Designing a minibinder against RimP

An aspartate sits among the hydrophobic side chains of a helix, next to an exposed strand edge. This is our site on ribosome maturation factor RimP from Halobacteriovoraceae.

The target: MVLREERSGMDKKFFELCQKVVSAEGLEIYDLDYLPGSHELRLYIQNPETRTAVIEDCIKIDKAMTPYIEEEEWMPSELTLEVSSPGVYRNLTSLEHFKIVEGQNVQLTLKKKLDDDLEGLPKKLKGQKKIIGTLIEVLEEGIALEIEDLKINLKYDEIKKANLEVDIA

The starting binder, 73 residues long: DEEIKELFKKILKLLIKIMGQPYFIRRDKDSDSEKIEESYQKNMERNKREKEKLIKELFKLMKKFFEKIIKSQ

Here is the predicted structure of the unmutated complex.
């Protein structure tokens, strides 16, 4: 599912902890993934004004996390911490992510191939699961994408994942 | 000129890739402070090396681009 579901359990505990730590350093969370099967916490951070981060930001957050990782009772016995910037081709997993990039190009991986009978569908897009287009509208139920003058409306439950894409005409 | 357009697009894509590379630090919870500092240095050096590779590729593409423009005059 492209939109992240509400956090619960350990994922929620990590998010709340990281929110406190990251905010105290003047940064913000772009996204967070807790992967219990591999004992990984992946924290994506950015500067709220530039929407990116440098390696020094990641080091600063890693250092700030250390006392909590060592001292909190609920902390898993095994954990690998990764602190990362989101990059130019960042994943879009929330309504806020989609709204911020409205007007820009995105790449979508669909759950099902595009319908061959779609009127005006360019030949190269026929049967594709991965599509690139301009995000022209973000709604509660889905998005509108423009591909070569064709407007395509998609519900979020039709999208497997999404990421920001660079328009190189 | 279609070939010149394609080279220009490749140069732009590479510039964006150079400027937009994600940075990350990765370590285990139980690492001591010395190992953590070594991890920072290792990750910084890796990021630098990857960027240098992309910049070398960028210069090669720019050389090709300008050579074709000069020949097309």
């Amino acid at each position: 599912m492209v939109l992240r579901e509400e956090r619960s359990g350990m994922d929620k505990k990590f998010f709340e902890l990281c929110q406190k730590v990251v905010s105290a350093e003047g940064l913000e969370i772009y996204d967070l993934d807790y992967l219990p099967g591999s004992h990984e916490l992946r924290l994506y951070i950015q500067n709220p004004e530039t929407r990116t981060a440098v390696i020094e930001d990641c080091i600063k957050i890693d250092k700030a996390m250390t006392p909590y990782i060592e001292e909190e009772e609920w902390m898993p016995s095994e954990l690998t911490l990764e602190v990362s910037s989101p990059g130019v081709y960042r994943n879009l997993t929330s309504l806020e992510h989609f709204k911020i990039v409205e007007g820009q190009n995105v790449q979508l991986t669909l759950k099902k191939k595009l319908d061959d009978d779609l009127e005006g569908l360019p030949k190269k897009l026929k049967g594709q699961k991965k599509i690139i287009g301009t995000l022209i509208e973000v709604l509660e139920e889905g998005i509108a994408l423009e591909i070569e003058d064709l407007k395509i409306n998609l519900k979020y439950d039709e999208i497997k994942k999404a990421n920001l894409e660079v328009d190189i005409a | 000129d279609e070939e010149i357009k394609e080279l220009f697009k490749k140069i732009l894509k590479l510039l964006i890739k150079i400027m937009g590379q994600p940075y990350f630090i990765r370590r285990d919870k139980d690492s001591d402070s010395e190992k953590i500092e070594e991890s920072y240095q290792k990750n910084m050096e890796r990021n630098k090396r990857e960027k240098e590779k992309l910049i070398k590729e960028l210069f090669k593409l720019m050389k090709k681009f300008f050579e074709k423009i000069i020949k097309s005059q």

That aspartate, target Asp62, meets binder Ile25, Arg27 and Tyr40. The binder's strand pairs with the target's, while its first helix lies against target Val88, Val166 and Ile168. Every structure and outcome here is a computational prediction of the interface, not a measurement. Each mutant is made from the incumbent, the best binder so far, and compared with it.

Is p.Glu37Tyr expected to enhance or reduce affinity? It is expected to reduce it. On the binder's second helix, glutamate only grazes target Lys63, and tyrosine finds no lasting partner. A weak charge attraction may be lost.

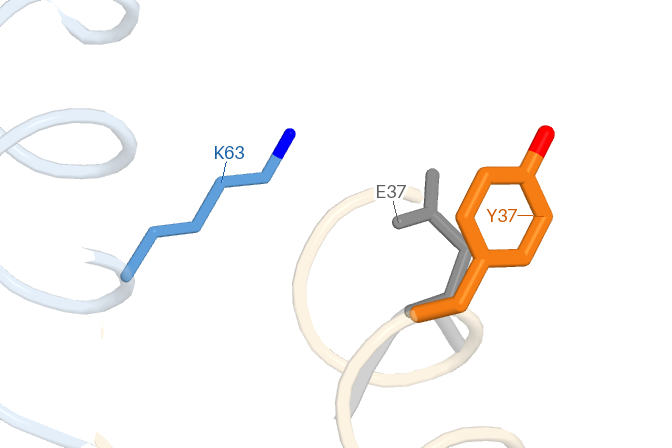
Binder p.Glu37Tyr beside target Lys63, with the old side chain gray, the new one orange and the target's residues blue. Here and below, any dashes link polar atoms that lie close in one sampled model; the text counts only contacts that most of the models share.

Does p.Lys9Phe + p.Ile25Trp + p.Asp28Ser + p.Tyr40Glu retain less predicted affinity than the incumbent? Yes, far less. Binder Phe9 settles against target Ile168 and Ala169, and binder Ser28 keeps the hydrogen bond to target Thr80. The bulky Trp25 hydrogen-bonds to target Asp62 but leaves Cys58, while binder Glu40 abandons tyrosine's contacts with target Ile59, Asp62 and Lys63. A poorer fit along that helix is plausible, though no mutation is isolated.

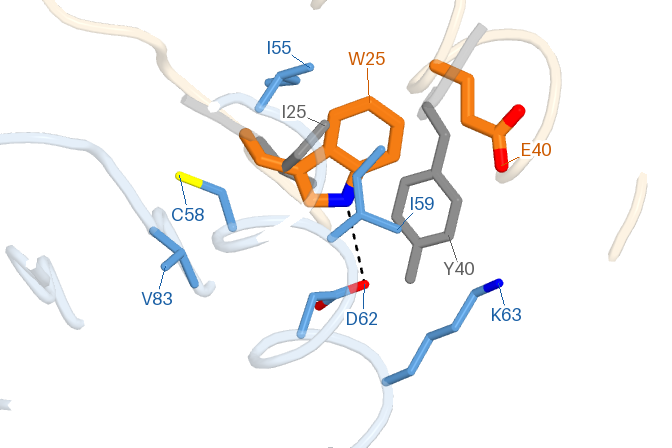
Binder p.Ile25Trp + p.Tyr40Glu with target Cys58, Ile59, Asp62 and Lys63.

Is p.Tyr23Leu predicted to bind worse than the incumbent? No, better, and it is carried forward. This strand position keeps its backbone hydrogen bonds to target Ser84 and Ser85 but gives up packing against Val54 and Ile55. The smaller side chain may be easier to accommodate, but the contacts do not explain the gain.

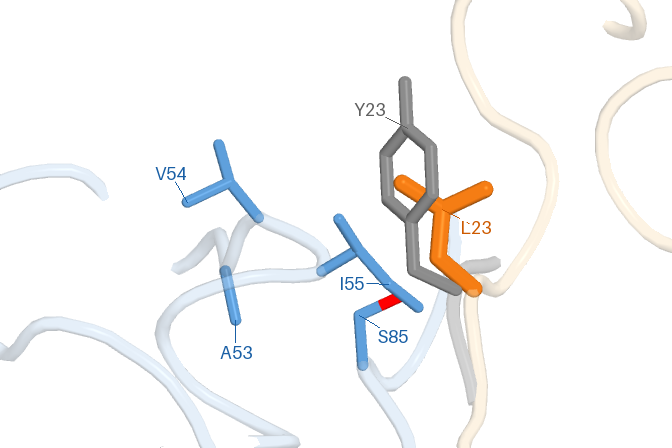
Binder p.Tyr23Leu with target Ala53, Val54, Ile55 and Ser85.

In your view, is p.Ile16Thr + p.Pro22Ala + p.Asp30Phe + p.Met44Phe a gain or a loss for modelled binding? Seemingly a large loss. Binder Thr16 brings a polar group to target Val88 and Val166, and binder Ala22 loses proline's contact with target Gly87. The new Phe30 only brushes target Ser77, while binder Phe44 rests on target Ile55. Added polarity and a looser loop may both contribute.

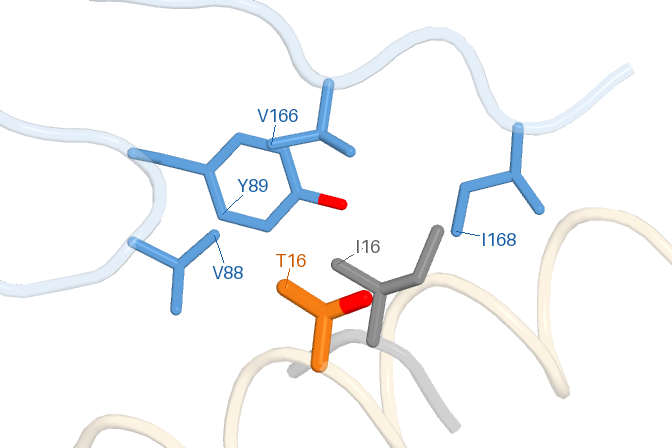
Binder p.Ile16Thr with target Val88, Tyr89, Val166 and Ile168.

Should we expect p.Arg27Ser to raise or lower affinity? The prediction is much lower. From the binder's strand, arginine forms a salt bridge with target Asp62 and a hydrogen bond to Thr66. Serine keeps the backbone pairing with target Leu81 and hydrogen-bonds to Asp62, but apparently cannot replace arginine's charge and reach.

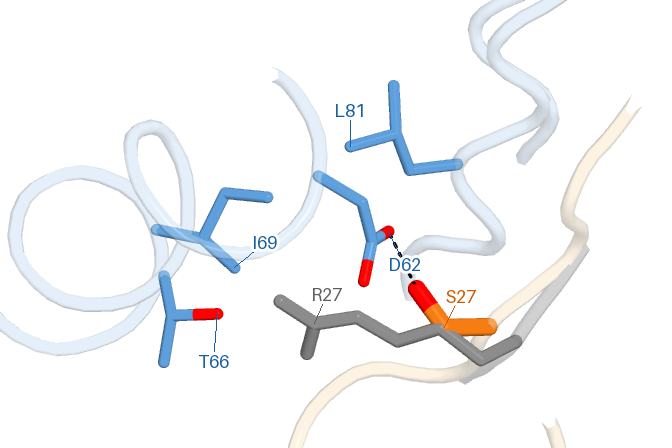
Binder p.Arg27Ser with target Asp62, Thr66, Ile69 and Leu81.

Does p.Arg26Lys hold less computed affinity than the incumbent? No, about the same, and arginine stays. At this strand position, lysine keeps the salt bridge to target Glu40 and the packing on Thr80 and Glu82. It loses the bridge to target Glu82 but also avoids the positive Arg42, so the effects may cancel.

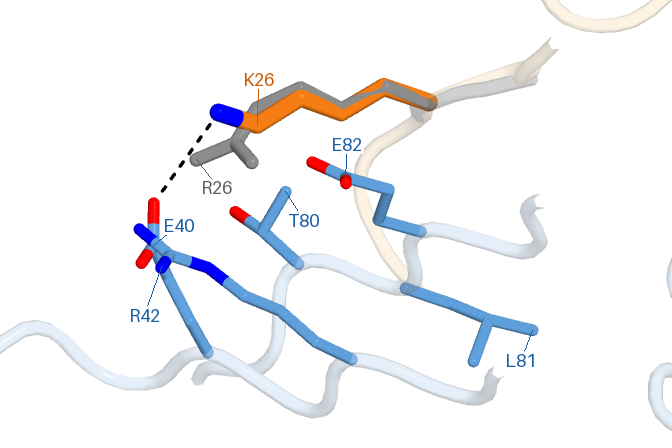
Binder p.Arg26Lys with target Glu40, Arg42, Thr80 and Glu82.

Is p.Ile16Leu + p.Phe24Tyr + p.Arg27His + p.Asp28Glu modelled as worse at binding the target? Yes, it is worse. Binder Leu16 adds contact with target Ile168, and binder Tyr24 packs as phenylalanine does. But histidine loses the salt bridge to target Asp62 and the bond to Thr66, and glutamate loses the bond to target Thr80. Those polar losses probably outweigh the extra packing.

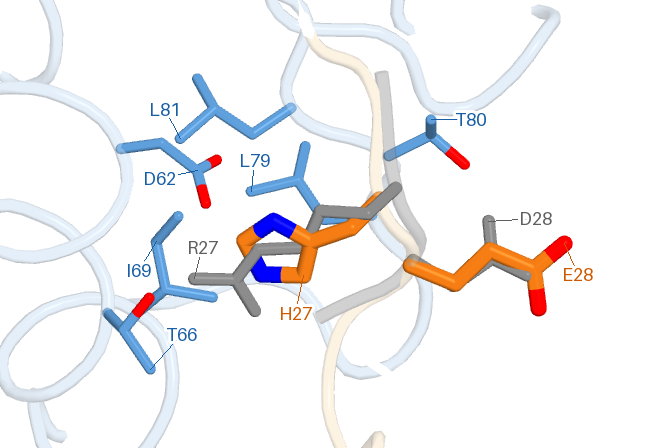
Binder p.Arg27His + p.Asp28Glu with target Asp62, Thr66 and Thr80.

Is p.Lys29Asn expected to strengthen or weaken binding? It is expected to weaken it greatly. In the loop after the binder's strand, lysine lies against target Ile69, Met75 and Leu79. Asparagine keeps the backbone bond to Leu79 but packs only against Ile69, suggesting that lysine's long hydrocarbon stem matters here.

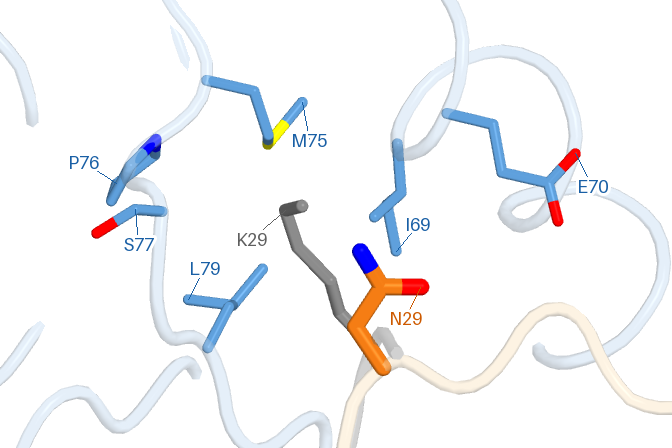
Binder p.Lys29Asn with target Ile69, Met75 and Leu79.

Does p.Lys10Glu + p.Lys13Arg + p.Arg26Lys + p.Met44Ile retain less predicted affinity? No, roughly the same, so the incumbent stands. Binder Arg13 gains contact with target Tyr89 and a salt bridge to Glu165, while binder Lys26 again lacks the bridge to target Glu82. Binder positions 10 and 44 make little or no contact either way. Gains and losses may balance.

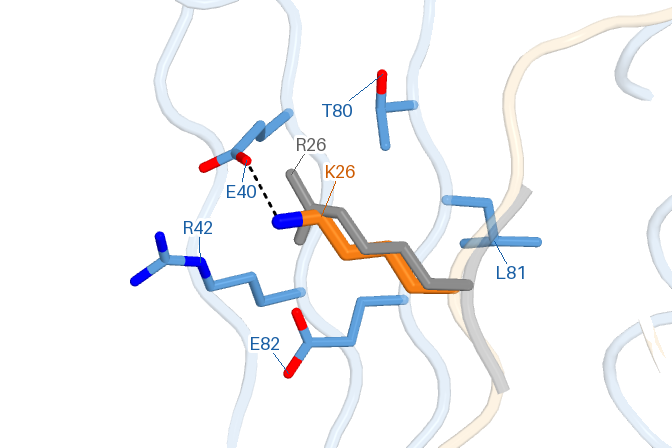
Binder p.Arg26Lys among target Glu40, Arg42, Thr80 and Glu82.

Is p.Lys13Arg + p.Lys17Glu + p.Pro22Arg + p.Phe24Trp predicted to bind worse than the incumbent? No, better, and all four mutations are carried forward. On the binder's first helix, Arg13 and Glu17 hydrogen-bond to target Tyr89, and the arginine also pairs with target Glu165. The binder's loop residue Arg22 adds a salt bridge to target Glu82 and a hydrogen bond to Ser84, and tryptophan covers those residues as phenylalanine does. Matching the target's acids probably helps, but the credit belongs to the set.

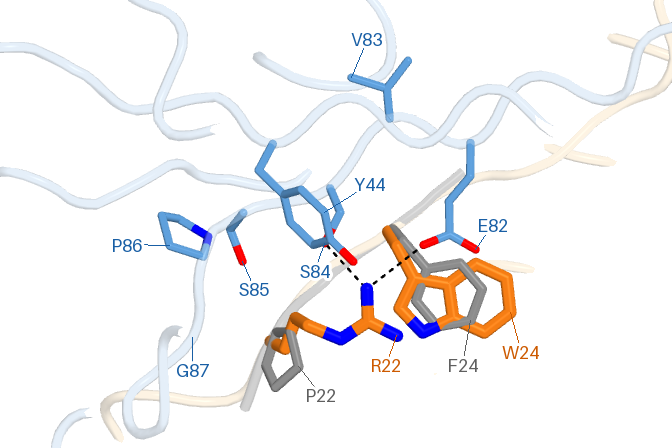
Binder p.Pro22Arg + p.Phe24Trp with target Glu82, Ser84 and Gly87.

Would you call p.Lys9Asn + p.Arg22Lys + p.Lys29Ser + p.Met44Ser a gain or a loss? Seemingly a loss in predicted binding. Binder Lys22 rests on target Tyr44 instead of bonding to Glu82 and Ser84. The binder's shorter Asn9, Ser29 and Ser44 all lose steady contact with hydrophobic target residues, so the damage may be spread widely.

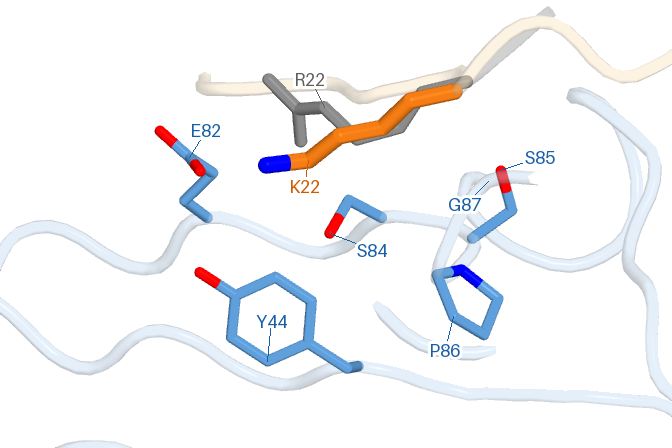
Binder p.Arg22Lys with target Tyr44, Glu82 and Ser84.

On the present incumbent, is p.Arg26Lys expected to enhance or reduce affinity? It is expected to reduce it sharply. The binder shifts, lysine bridges to neither target Glu40 nor Glu82, and binder Gly20 loses its backbone bond to target Val88. A swap tolerated earlier thus appears to depend on the surrounding sequence.

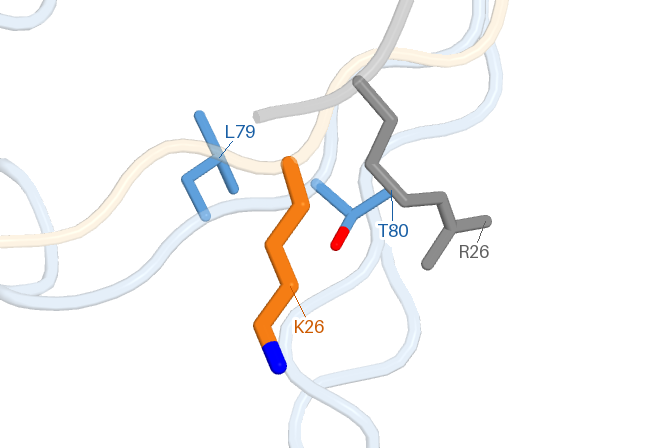
Binder p.Arg26Lys near target Leu79 and Thr80, with the old binder laid onto the new pose.

Does p.Arg27His keep less modelled affinity than the incumbent? Yes, far less. Histidine hydrogen-bonds to target Asp62, but the salt bridge and the bond to target Thr66 disappear. The binder moves, and this residue's backbone partner switches from target Leu81 to Leu79. As with serine, a shorter, largely neutral side chain seems inadequate.

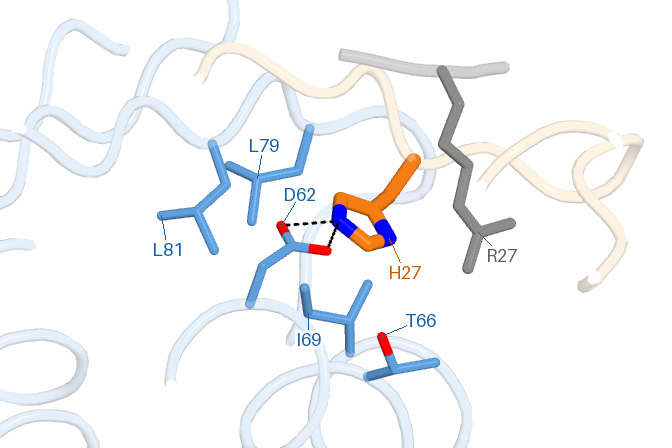
Binder p.Arg27His with target Asp62, Thr66, Leu79 and Leu81, the old binder superposed on the new pose.

Is p.Lys68Glu computed to bind worse than the incumbent? Yes, worse. Neither side chain at this second-helix position makes lasting contact with the target. Elsewhere, binder Glu17 lets go of target Tyr89, but no direct contact explains the result.

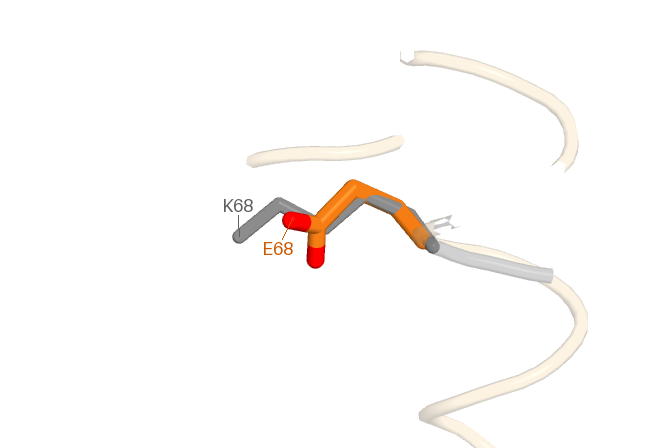
Binder p.Lys68Glu, with the old binder laid onto the new pose and no target residue near enough to draw.

Would you judge p.Arg22Pro + p.Leu23Pro + p.Arg26Lys + p.Ile69Val a gain or a loss? Seemingly a large loss in predicted binding. Binder Pro23 nestles against target Ala53, Val54, Ile55 and Cys58, and binder Val69 stays out of contact. However, binder positions 22 and 26 both lose their salt bridges to target Glu82, and binder Arg13 parts from target Glu165. The added packing apparently cannot compensate.

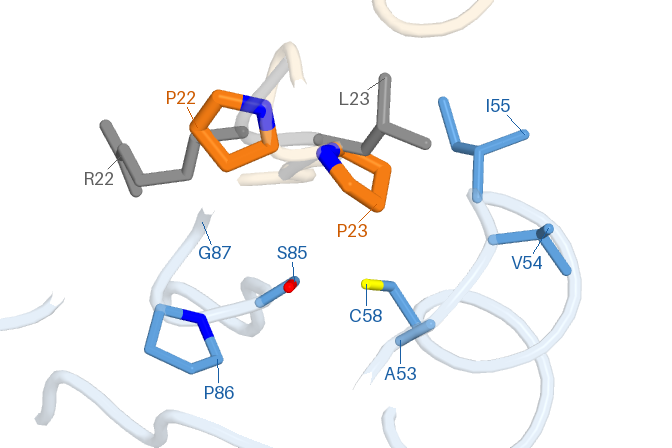
Binder p.Arg22Pro + p.Leu23Pro with target Val54, Ile55, Ser85 and Gly87.

The best design therefore carries p.Lys13Arg + p.Lys17Glu + p.Pro22Arg + p.Tyr23Leu + p.Phe24Trp. It is predicted to bind far better than the start, and its interface is modelled with confidence.

Its sequence: DEEIKELFKKILRLLIEIMGQRLWIRRDKDSDSEKIEESYQKNMERNKREKEKLIKELFKLMKKFFEKIIKSQ

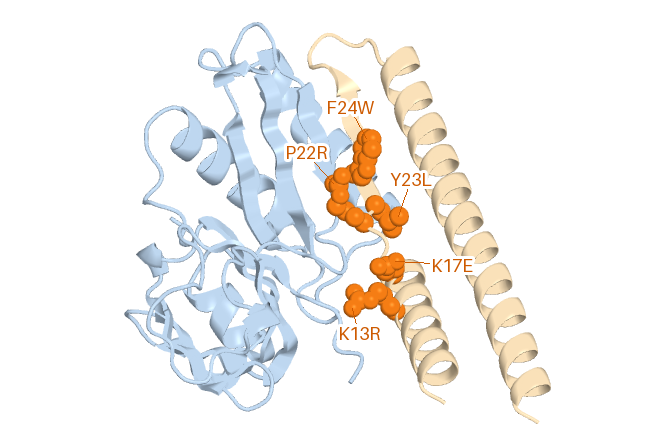
The final complex, with the target pale blue, the binder pale orange and side chains that differ from the start as orange spheres.

What, then, does RimP want? The predictions favor a binder backbone paired with target Leu79, Leu81, Val83 and Ser85. Toward the target's helix, they favor binder Arg27 for its charge and reach, with binder Ile25 and Tyr40 packed around target Ile59 and Asp62. Flanking these, the binder does better with leucine than tyrosine at 23, and with lysine's long stem at 29.

Toward target Glu40 and Glu82, the predictions favor binder Arg26. They also favor binder Arg22 and Trp24 over target Glu82 and Ser84, as a set with binder Arg13 and Glu17 beside target Tyr89. The binder's hydrophobic Leu12 and Ile16 remain against the target's tail. What they discourage is shortening binder residues 27 or 29, trading salt bridges for extra packing, and assuming that lysine can always stand in for arginine.